# Mutating a minibinder against a MOSC domain protein

The binder covered a surface of the MOSC domain-containing protein from Micrococcales made up of short strands, neighbouring loops and a helix. Arginines and histidines lay across it, interspersed with prolines and aliphatic side chains. The binder, 66 residues long, met it mainly with its first and third helices.

Target sequence: MPDQPRVHTIHVAKARRLPTRVVEQVEAEEGKGLVGDRYHGSKHRHVTIQTLTDLADASADLGQEIDPGLTRRNVTLTHGDLPTKPGTFLRIGDVELQVLRIAAPCRLLDDWIAPGAMRAMHARGGVVCRLLSSGTIRAGDVVVWDDPTDAQGTSR

Starting binder sequence: GAENMTEEEKEIEAAMIMDQYYEIMFALGMAEEIKEKMKKEMYEEHPEYFGTEEEFEEFYKEFFDD

A model of the two together, with the target as the first chain:
């Protein structure tokens, strides 16, 4: 009886290199990003999304628990096989998003979490999305996405 | 070609290309020399998807979290 994924926690950081903080909700602005996050105003990095499923797998490989806030991703989902294919549409509550790319693990994760974190997070780093609409994202919001598997089969 | 694509389609393709180059960088340990080499090669091999050098630099600088 698995339920749809939901927003578990939300993290923002006011500036580069500052720690993230947990918020219960955040304003999403179409074309700009999350109000109060260091990437607000960017063209290509509005919202990052990860799952507790991926973090659990990464934690097991790393040999220690990974705090969702130390990955510096914004939205952590309760679970789910989060699609990473660019172009995939998602919705968090009433807010529409589109996957642009993977949220690529880099050596900064080793600095924030522990040596080896970058490698443990490989293929488990979540995604970067652009915002297609404005609204409020809240802990507990239902998350849904389109199936990414059929883009080529219909073009012929 | 890129000439037959919308701006959204080009952005999606650019993201796919970037992800491919990221995997090379990752496999080679994310050394700064490797990242610089792959960054240069990415733009030189795929200019039609990244636009001007300024547009590419903007896209690239936001790829890695800090």
């Amino acid at each position: 009886m698995p339920d749809q994924p939901r927003v578990h926690t939300i993290h923002v950081a006011k500036a580069r290199r500052l720690p993230t903080r947990v918020v219960e909700q955040v304003e999403a602005e179409e074309g700009k990003g999350l109000v109060g996050d260091r990437y607000h105003g960017s063209k290509h990095r509005h919202v990052t999304i990860q799952t507790l499923t991926d973090l659990a797998d990464a934690s097991a490989d790393l040999g220690q628990e990974i705090d969702p806030g130390l990955t510096r991703r914004n939205v952590t989902l309760t679970h789910g096989d989060l699609p990473t294919k660019p172009g995939t549409f998602l919705r968090i509550g009433d807010v529409e998003l589109q996957v642009l790319r993977i949220a690529a693990p880099c050596r900064l994760l080793d600095d924030w979490i522990a040596p080896g974190a970058m490698r443990a997070m490989h293929a488990r780093g979540g995604v970067v999305c652009r915002l297609l609409s404005s609204g409020t994202i809240r802990a507990g919001d239902v998350v849904v996405w389109d199936d990414p598997t059929d883009a080529q089969g219909t073009s012929r | 070609g890129a000439e037959n694509m919308t701006e959204e389609e080009k952005e999606i393709e650019a993201a796919m290309i970037m992800d491919q180059y990221y995997e090379i960088m990752f496999a080679l340990g994310m050394a700064e020399e490797i990242k610089e080499k792959m960054k240069k090669e990415m733009y030189e091999e795929h200019p039609e998807y990244f636009g001007t050098e300024e547009e590419f630099e903007e896209f690239y600088k936001e790829f890695f979290d800090d």

Every structure and binding outcome here was computed, and none was measured. Each variant was built on the best design so far, called the working design, and compared with it. All mutations were in the binder.

## The first helix and the target's strands

With E8F, M16F and E23Y, the binder was predicted to bind far less avidly than the starting design. F8 lay against the target's G87, Q98, L100 and R130, but gave up the glutamate's hydrogen bond to Q98 and salt bridge with R130. F16 lost touch with the target's P86, and Y23 with its H122. The added aromatic surface apparently did not repay these losses, though no single mutation could be blamed.

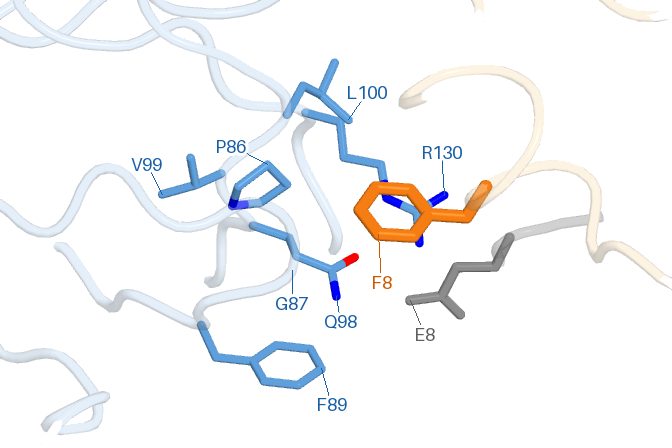
E8F beside the target's Q98, L100 and R130, with the old side chain gray, the new one orange and target residues blue. Here and below, any dashes link polar atoms that lie close in one sampled model; the text goes by what most predictions agree on, which may be fewer bonds.

The predicted affinity of the D19Q, M30P and E62D variant decreased. Q19 gained hydrogen bonds to the target backbone at T84 and I102, but P30 no longer touched the target's M118. The shorter D62 formed a salt bridge with the target's R101 while losing the bond to the backbone of H44. New polar contacts therefore did not guarantee a better design.

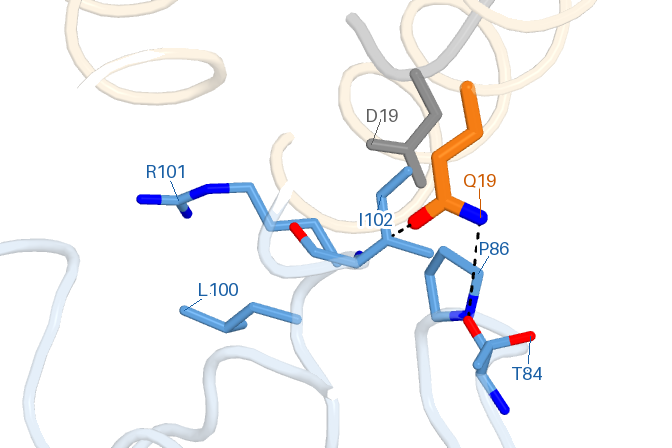
D19Q with the target's T84, P86, R101 and I102.

The binder bearing D19N alone engaged the target less tightly in the model. D19, in the first helix, had rested against the target's R101 and I102, whereas N19 kept only I102. The binder's Y22 also lost its hydrogen bond to the backbone of the target's P105. Aspartate and asparagine are nearly the same size, so the negative charge near R101 probably mattered.

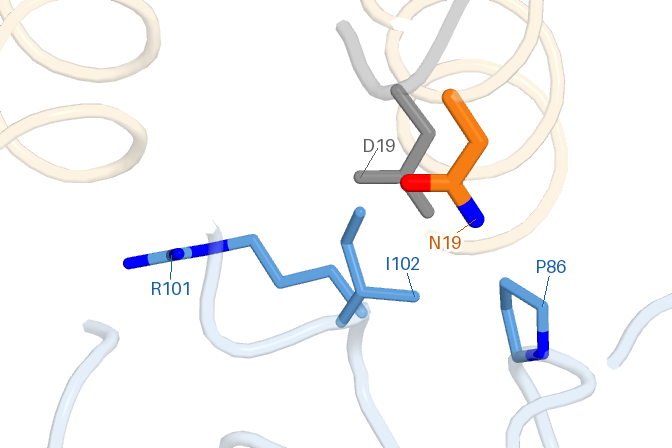
D19N with the target's P86, R101 and I102.

## The middle of the site and the H44 loop

In the E11P, F59A and E62M variant, the predicted interaction was greatly weakened, and no reliable bound arrangement emerged. The binder's E11, F59 and E62 had all contacted the target's H44 through side chain or backbone. Proline also tends to disrupt a helix, so several causes were plausible.

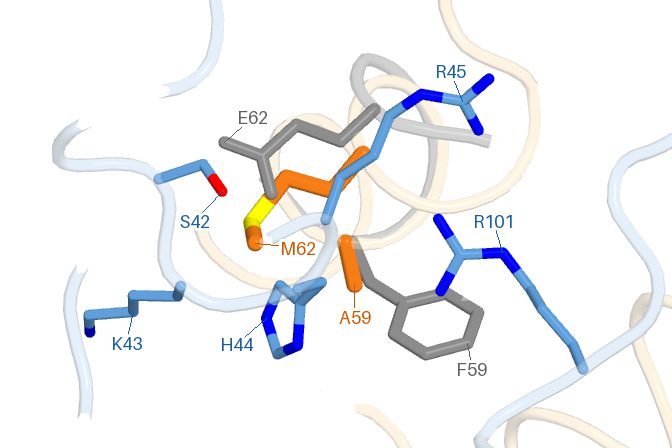
E62M and F59A laid onto the earlier design's pose, near the target's K43, H44 and R45.

A15N was likely a large improvement. The alanine, in the first helix, had touched only the target's P86. Asparagine kept that contact, reached L100 and R101, and hydrogen-bonded to R101, while the binder's D19 gained a bond to the backbone of the target's I102. A small amide seemed to fill spare room and give the arginine a polar partner. This variant became the working design.

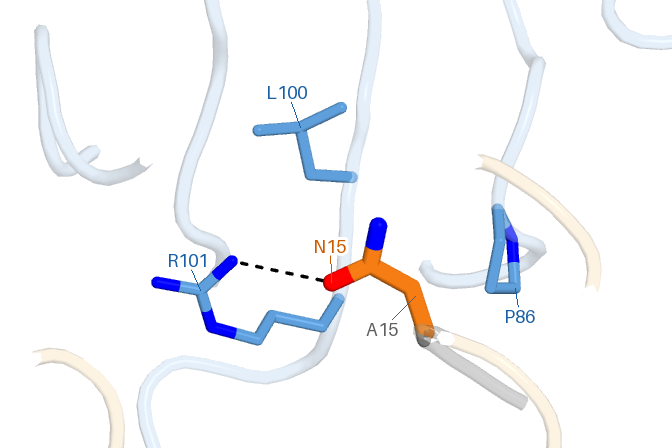
A15N with the target's P86, L100 and R101.

The computed verdict on F59Q was sharply reduced binding. F59, in the third helix, had leaned against the target's H44, and with glutamine there the binder could not be placed with confidence. The phenyl ring may have supplied a broad face for the histidine, or helped hold the binder's own helices together.

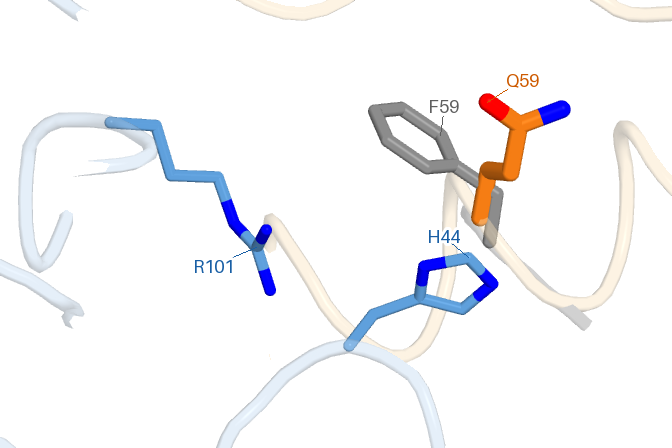
F59Q laid onto the earlier design's pose, near the target's H44 and R101.

## Acidic side chains along the interface

The binder with E8V, D19N and E32D was expected to bind far less avidly than the working design. V8 still touched the target's R130, but lost the salt bridge and the contacts E8 had made with T154 and S155 in the target's tail. N19 only grazed the target, and the binder's N15 lost its bond to the target's R101. Position 32, in the second helix, had no lasting target contact before or after.

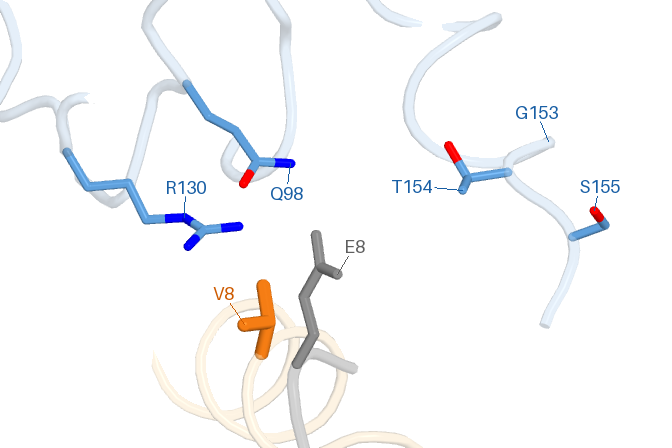
E8V with the target's Q98, R130, T154 and S155.

The D65E variant's modelled affinity fell steeply. Near the binder's C terminus, D65 had formed a salt bridge with the target's R16 and rested against Y39. Glutamate kept the bridge and added a backbone hydrogen bond to the target's R45, but left Y39. The extra methylene may have fitted poorly, although these modest changes hardly explained so large a drop.

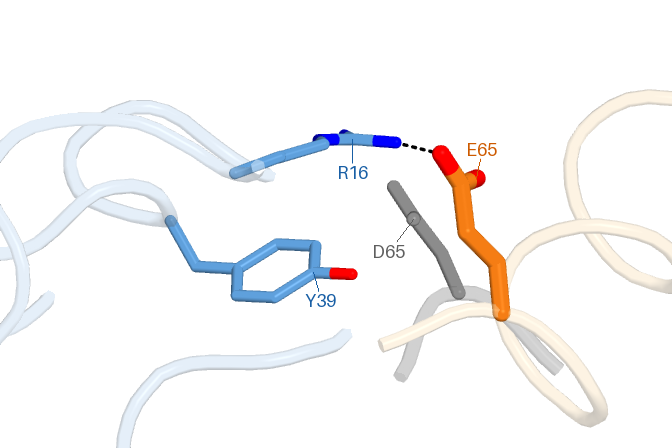
D65E with the target's R16 and Y39.

Bearing E9Q, M16Y and D19N, the binder was predicted to engage the target much less tightly. Q9 lost a contact with the target's T154, while Y16 kept P86 and added K85. N19 sat only loosely against the target and no longer bonded to the backbone of I102. D19N had already been unfavorable alone, which made it a reasonable suspect.

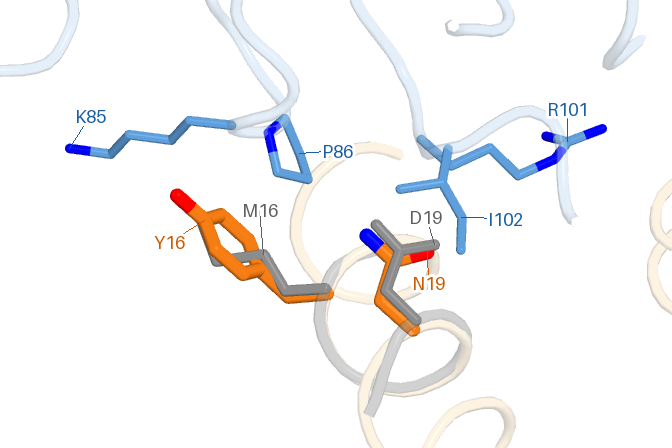
D19N and M16Y with the target's K85, P86, R101 and I102.

With N15D, M30Q and E62S, the computed interaction was severely weakened, leaving no trustworthy model of the complex. The mutations replaced the amide that bonded to the target's R101, the methionine against its M118 and the glutamate that held the backbone of its H44. Aspartate beside an arginine might have looked attractive, but its own effect could not be separated out.

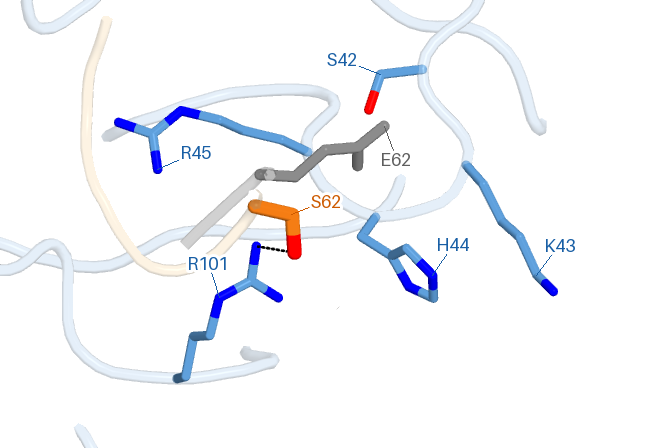
E62S with the target's S42, K43, H44, R45 and R101.

E62L alone was likely a major setback. The glutamate, in the third helix, had lain along the target's H44 and hydrogen-bonded to its backbone. A leucine side chain cannot make that bond, and the variant found no convincing binding position. This suggested that the target's loop favored a polar partner.

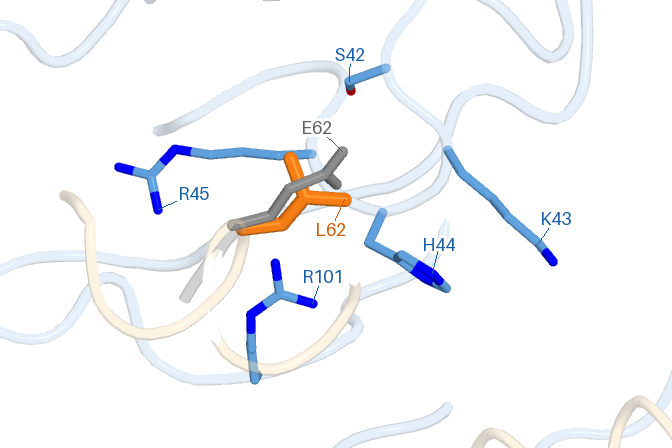
E62L laid onto the earlier design's pose, near the target's H44, R45 and R101.

For E23Q, the predicted verdict was greatly reduced binding. E23, in the first helix, had hydrogen-bonded to the target's H122, which Q23 merely brushed. The binder's Y22 bonded to H122 instead and released the target's P105 backbone, while D19 lost its bond to I102. The carboxylate probably suited the histidine better and kept its neighbours in register.

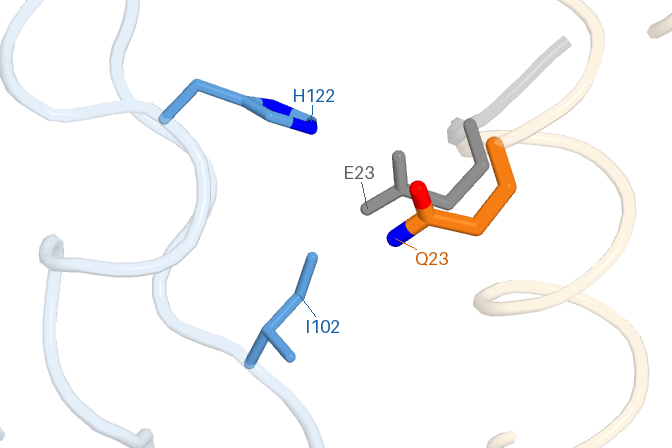
E23Q with the target's I102 and H122.

With E11R, the binder was expected to bind far less avidly. E11, early in the first helix, had formed a salt bridge with the target's R130. The arginine touched the target's H44 but brought a positive charge close to R130, and the backbone bonds made by the binder's D19 and Y22 disappeared. Repulsion was the likeliest cause, and a new salt bridge from the binder's D66 to the target's R73 did not make up for it.

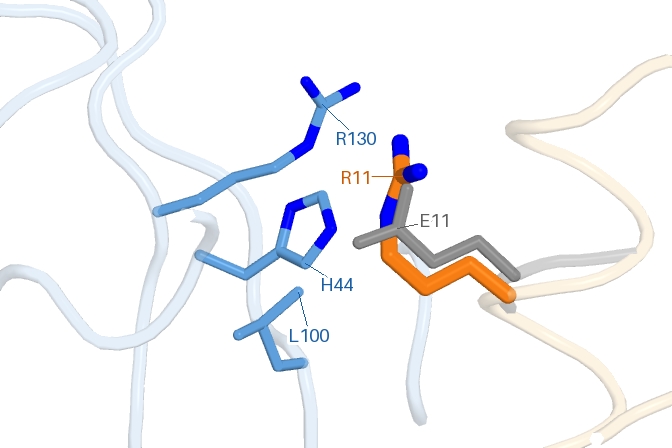
E11R with the target's H44, L100 and R130.

## The second helix and the flanking contacts

The predicted affinity of the M16Y, E32D and K35M variant increased. The mutated residues offered little explanation: Y16 only skimmed the target's P86, and positions 32 and 35, in the second helix, stayed off the interface. Elsewhere, the binder's E62 regained a backbone hydrogen bond to the target's R101, and its D65 bonded to Y39 and touched L108.

The benefit may have been indirect, and no one mutation could take the credit. M16Y and E32D had each appeared in a losing variant alongside D19N, which showed how a combination can obscure its parts. All three mutations joined A15N in the working design.

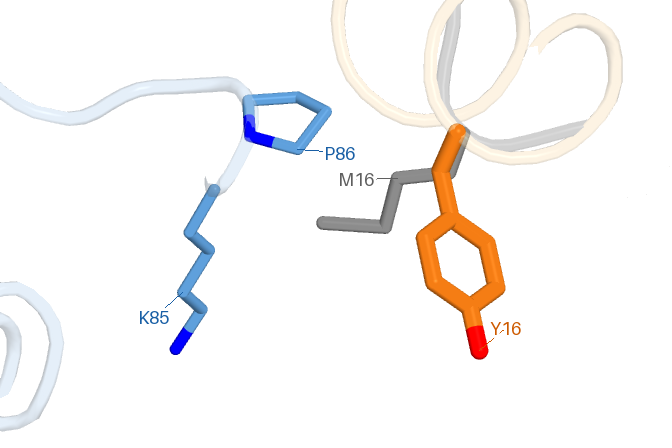
M16Y with the target's K85 and P86.

The binder bearing Y22F, F26L and E62L engaged the target far less tightly in the prediction, with no dependable bound structure. Y22F removed the hydroxyl suited to bonding with the target's P105 backbone, and F26L took away the ring against R119 and H122. Because E62L alone had produced a similar result, little could be learned about the two aromatic positions.

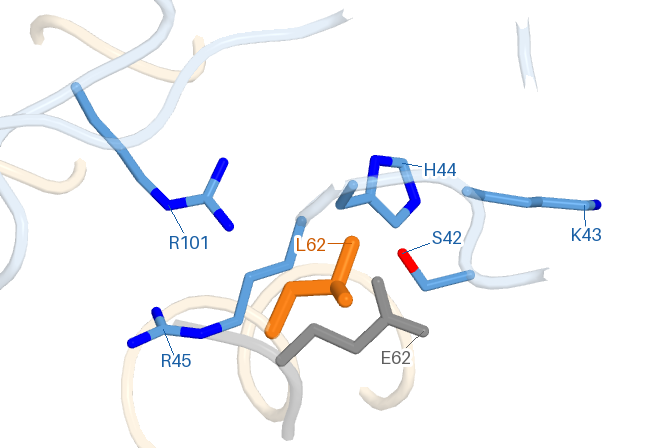
E62L laid onto the earlier design's pose, beside the target's S42, H44 and R45.

In the D19L variant, the modelled interaction was greatly weakened. Leucine still touched the target's I102, but lost the hydrogen bond to its backbone and the contact with R101. The binder's Y22 also came away from the target's P105. Despite the nearby isoleucine, this spot seemed to favor a short acidic side chain over a hydrophobic one.

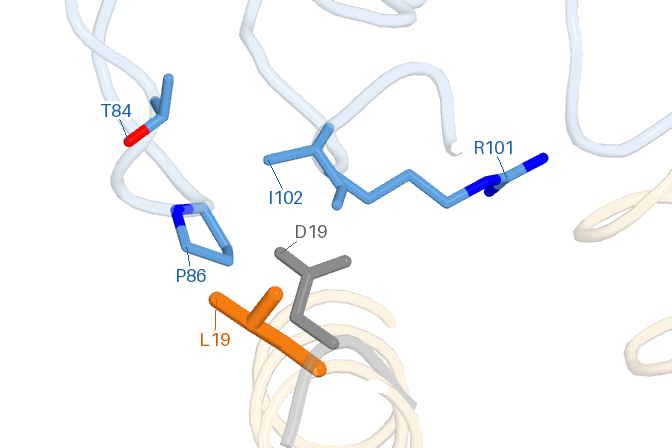
D19L with the target's P86, R101 and I102.

E62Q was likely a setback. Glutamine preserved the contact with the target's H44 and the bond to its backbone, but the binder's main chain at this position lost its bond to R101. The neighbouring F63 also lost its backbone bond to the target's R45. Hydrogen bonding alone seemed insufficient, and the negative charge probably helped beside these arginines.

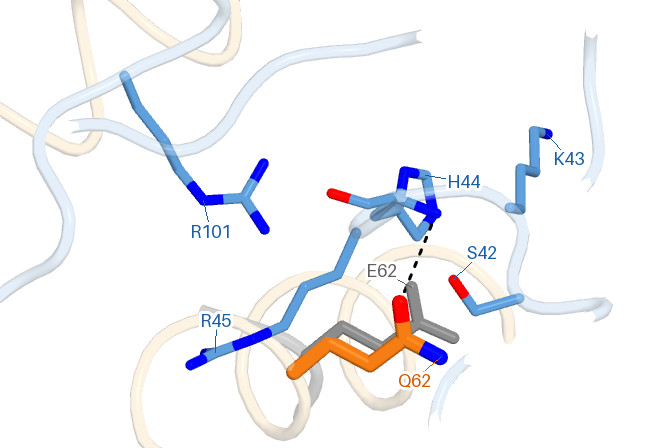
E62Q with the target's H44, R45 and R101.

The computed verdict on Y16K, E23A and F26L was much reduced binding. K16 settled against the target's P86, but A23 could not bond to H122, and L26 kept H122 while losing R119. The thinner coverage around the histidine agreed with the E23Q result, although lysine also added positive charge facing an already basic surface.

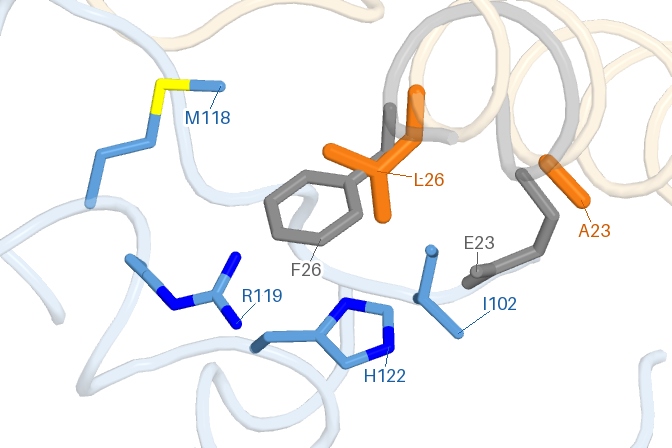
F26L and E23A with the target's M118, R119 and H122.

The binder with I34V, E62L and D65E was predicted to bind less avidly than the working design. V34 remained away from the target. L62 touched the target's Y39 and H44 but lacked the glutamate's hydrogen bonds. E65 exchanged salt bridges with the target's R38 and R72 for one with R16, and lost L108. The drop was milder than either E62L or D65E had caused alone in the previous working design, so their effects evidently depended on context.

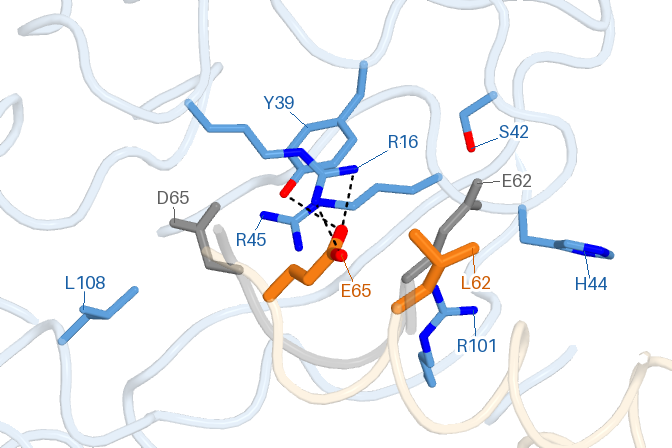
D65E and E62L with the target's R16, Y39, H44 and R45.

## The interface as a whole

The best design overall carried A15N, M16Y, E32D and K35M. It was predicted to bind far better than the starting design, with a confidently modelled interface.

Final binder sequence: GAENMTEEEKEIEANYIMDQYYEIMFALGMADEIMEKMKKEMYEEHPEYFGTEEEFEEFYKEFFDD

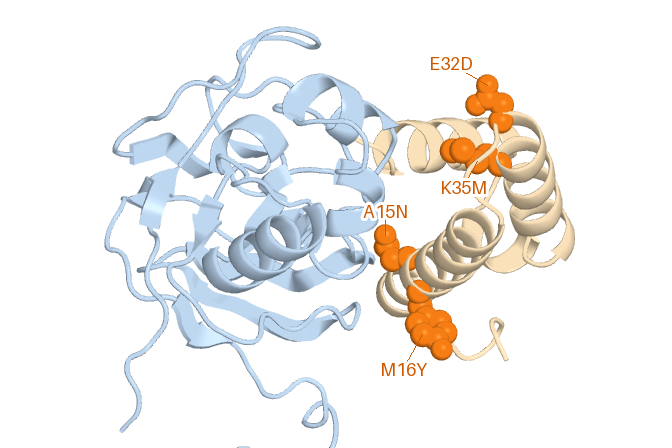
The final complex, with the target pale blue, the binder pale orange and the side chains that differ from the start as orange spheres.

The predictions favored a binder that met this arginine-rich surface with well-placed acids. In the binder's first helix, E8 and E11 paired with the target's R130, D19 held the I102 backbone beside R101, and E23 bonded to H122. At the other end of the binder, E62 held the target's H44 backbone, D65 paired with R38 and R72, and D66 with R16. The clearest single gain came from a small amide at binder position 15, which reached the target's P86, L100 and R101.

Between these polar contacts, the models favored keeping the binder's nonpolar and aromatic side chains: I12 against the target's P86, Y22 along I102 to P105, F26 at R119 and H122, M30 at M118, F59 at H44 and F63 at R101 and A104. Of these, only F59 was tested by a single mutation, so the others were less firmly supported.

The predictions argued against a positive charge at binder position 11, a glutamine at 59 and a longer acid at 65. They also disfavored neutralizing positions 19, 23 or 62, even with an amide of almost identical shape.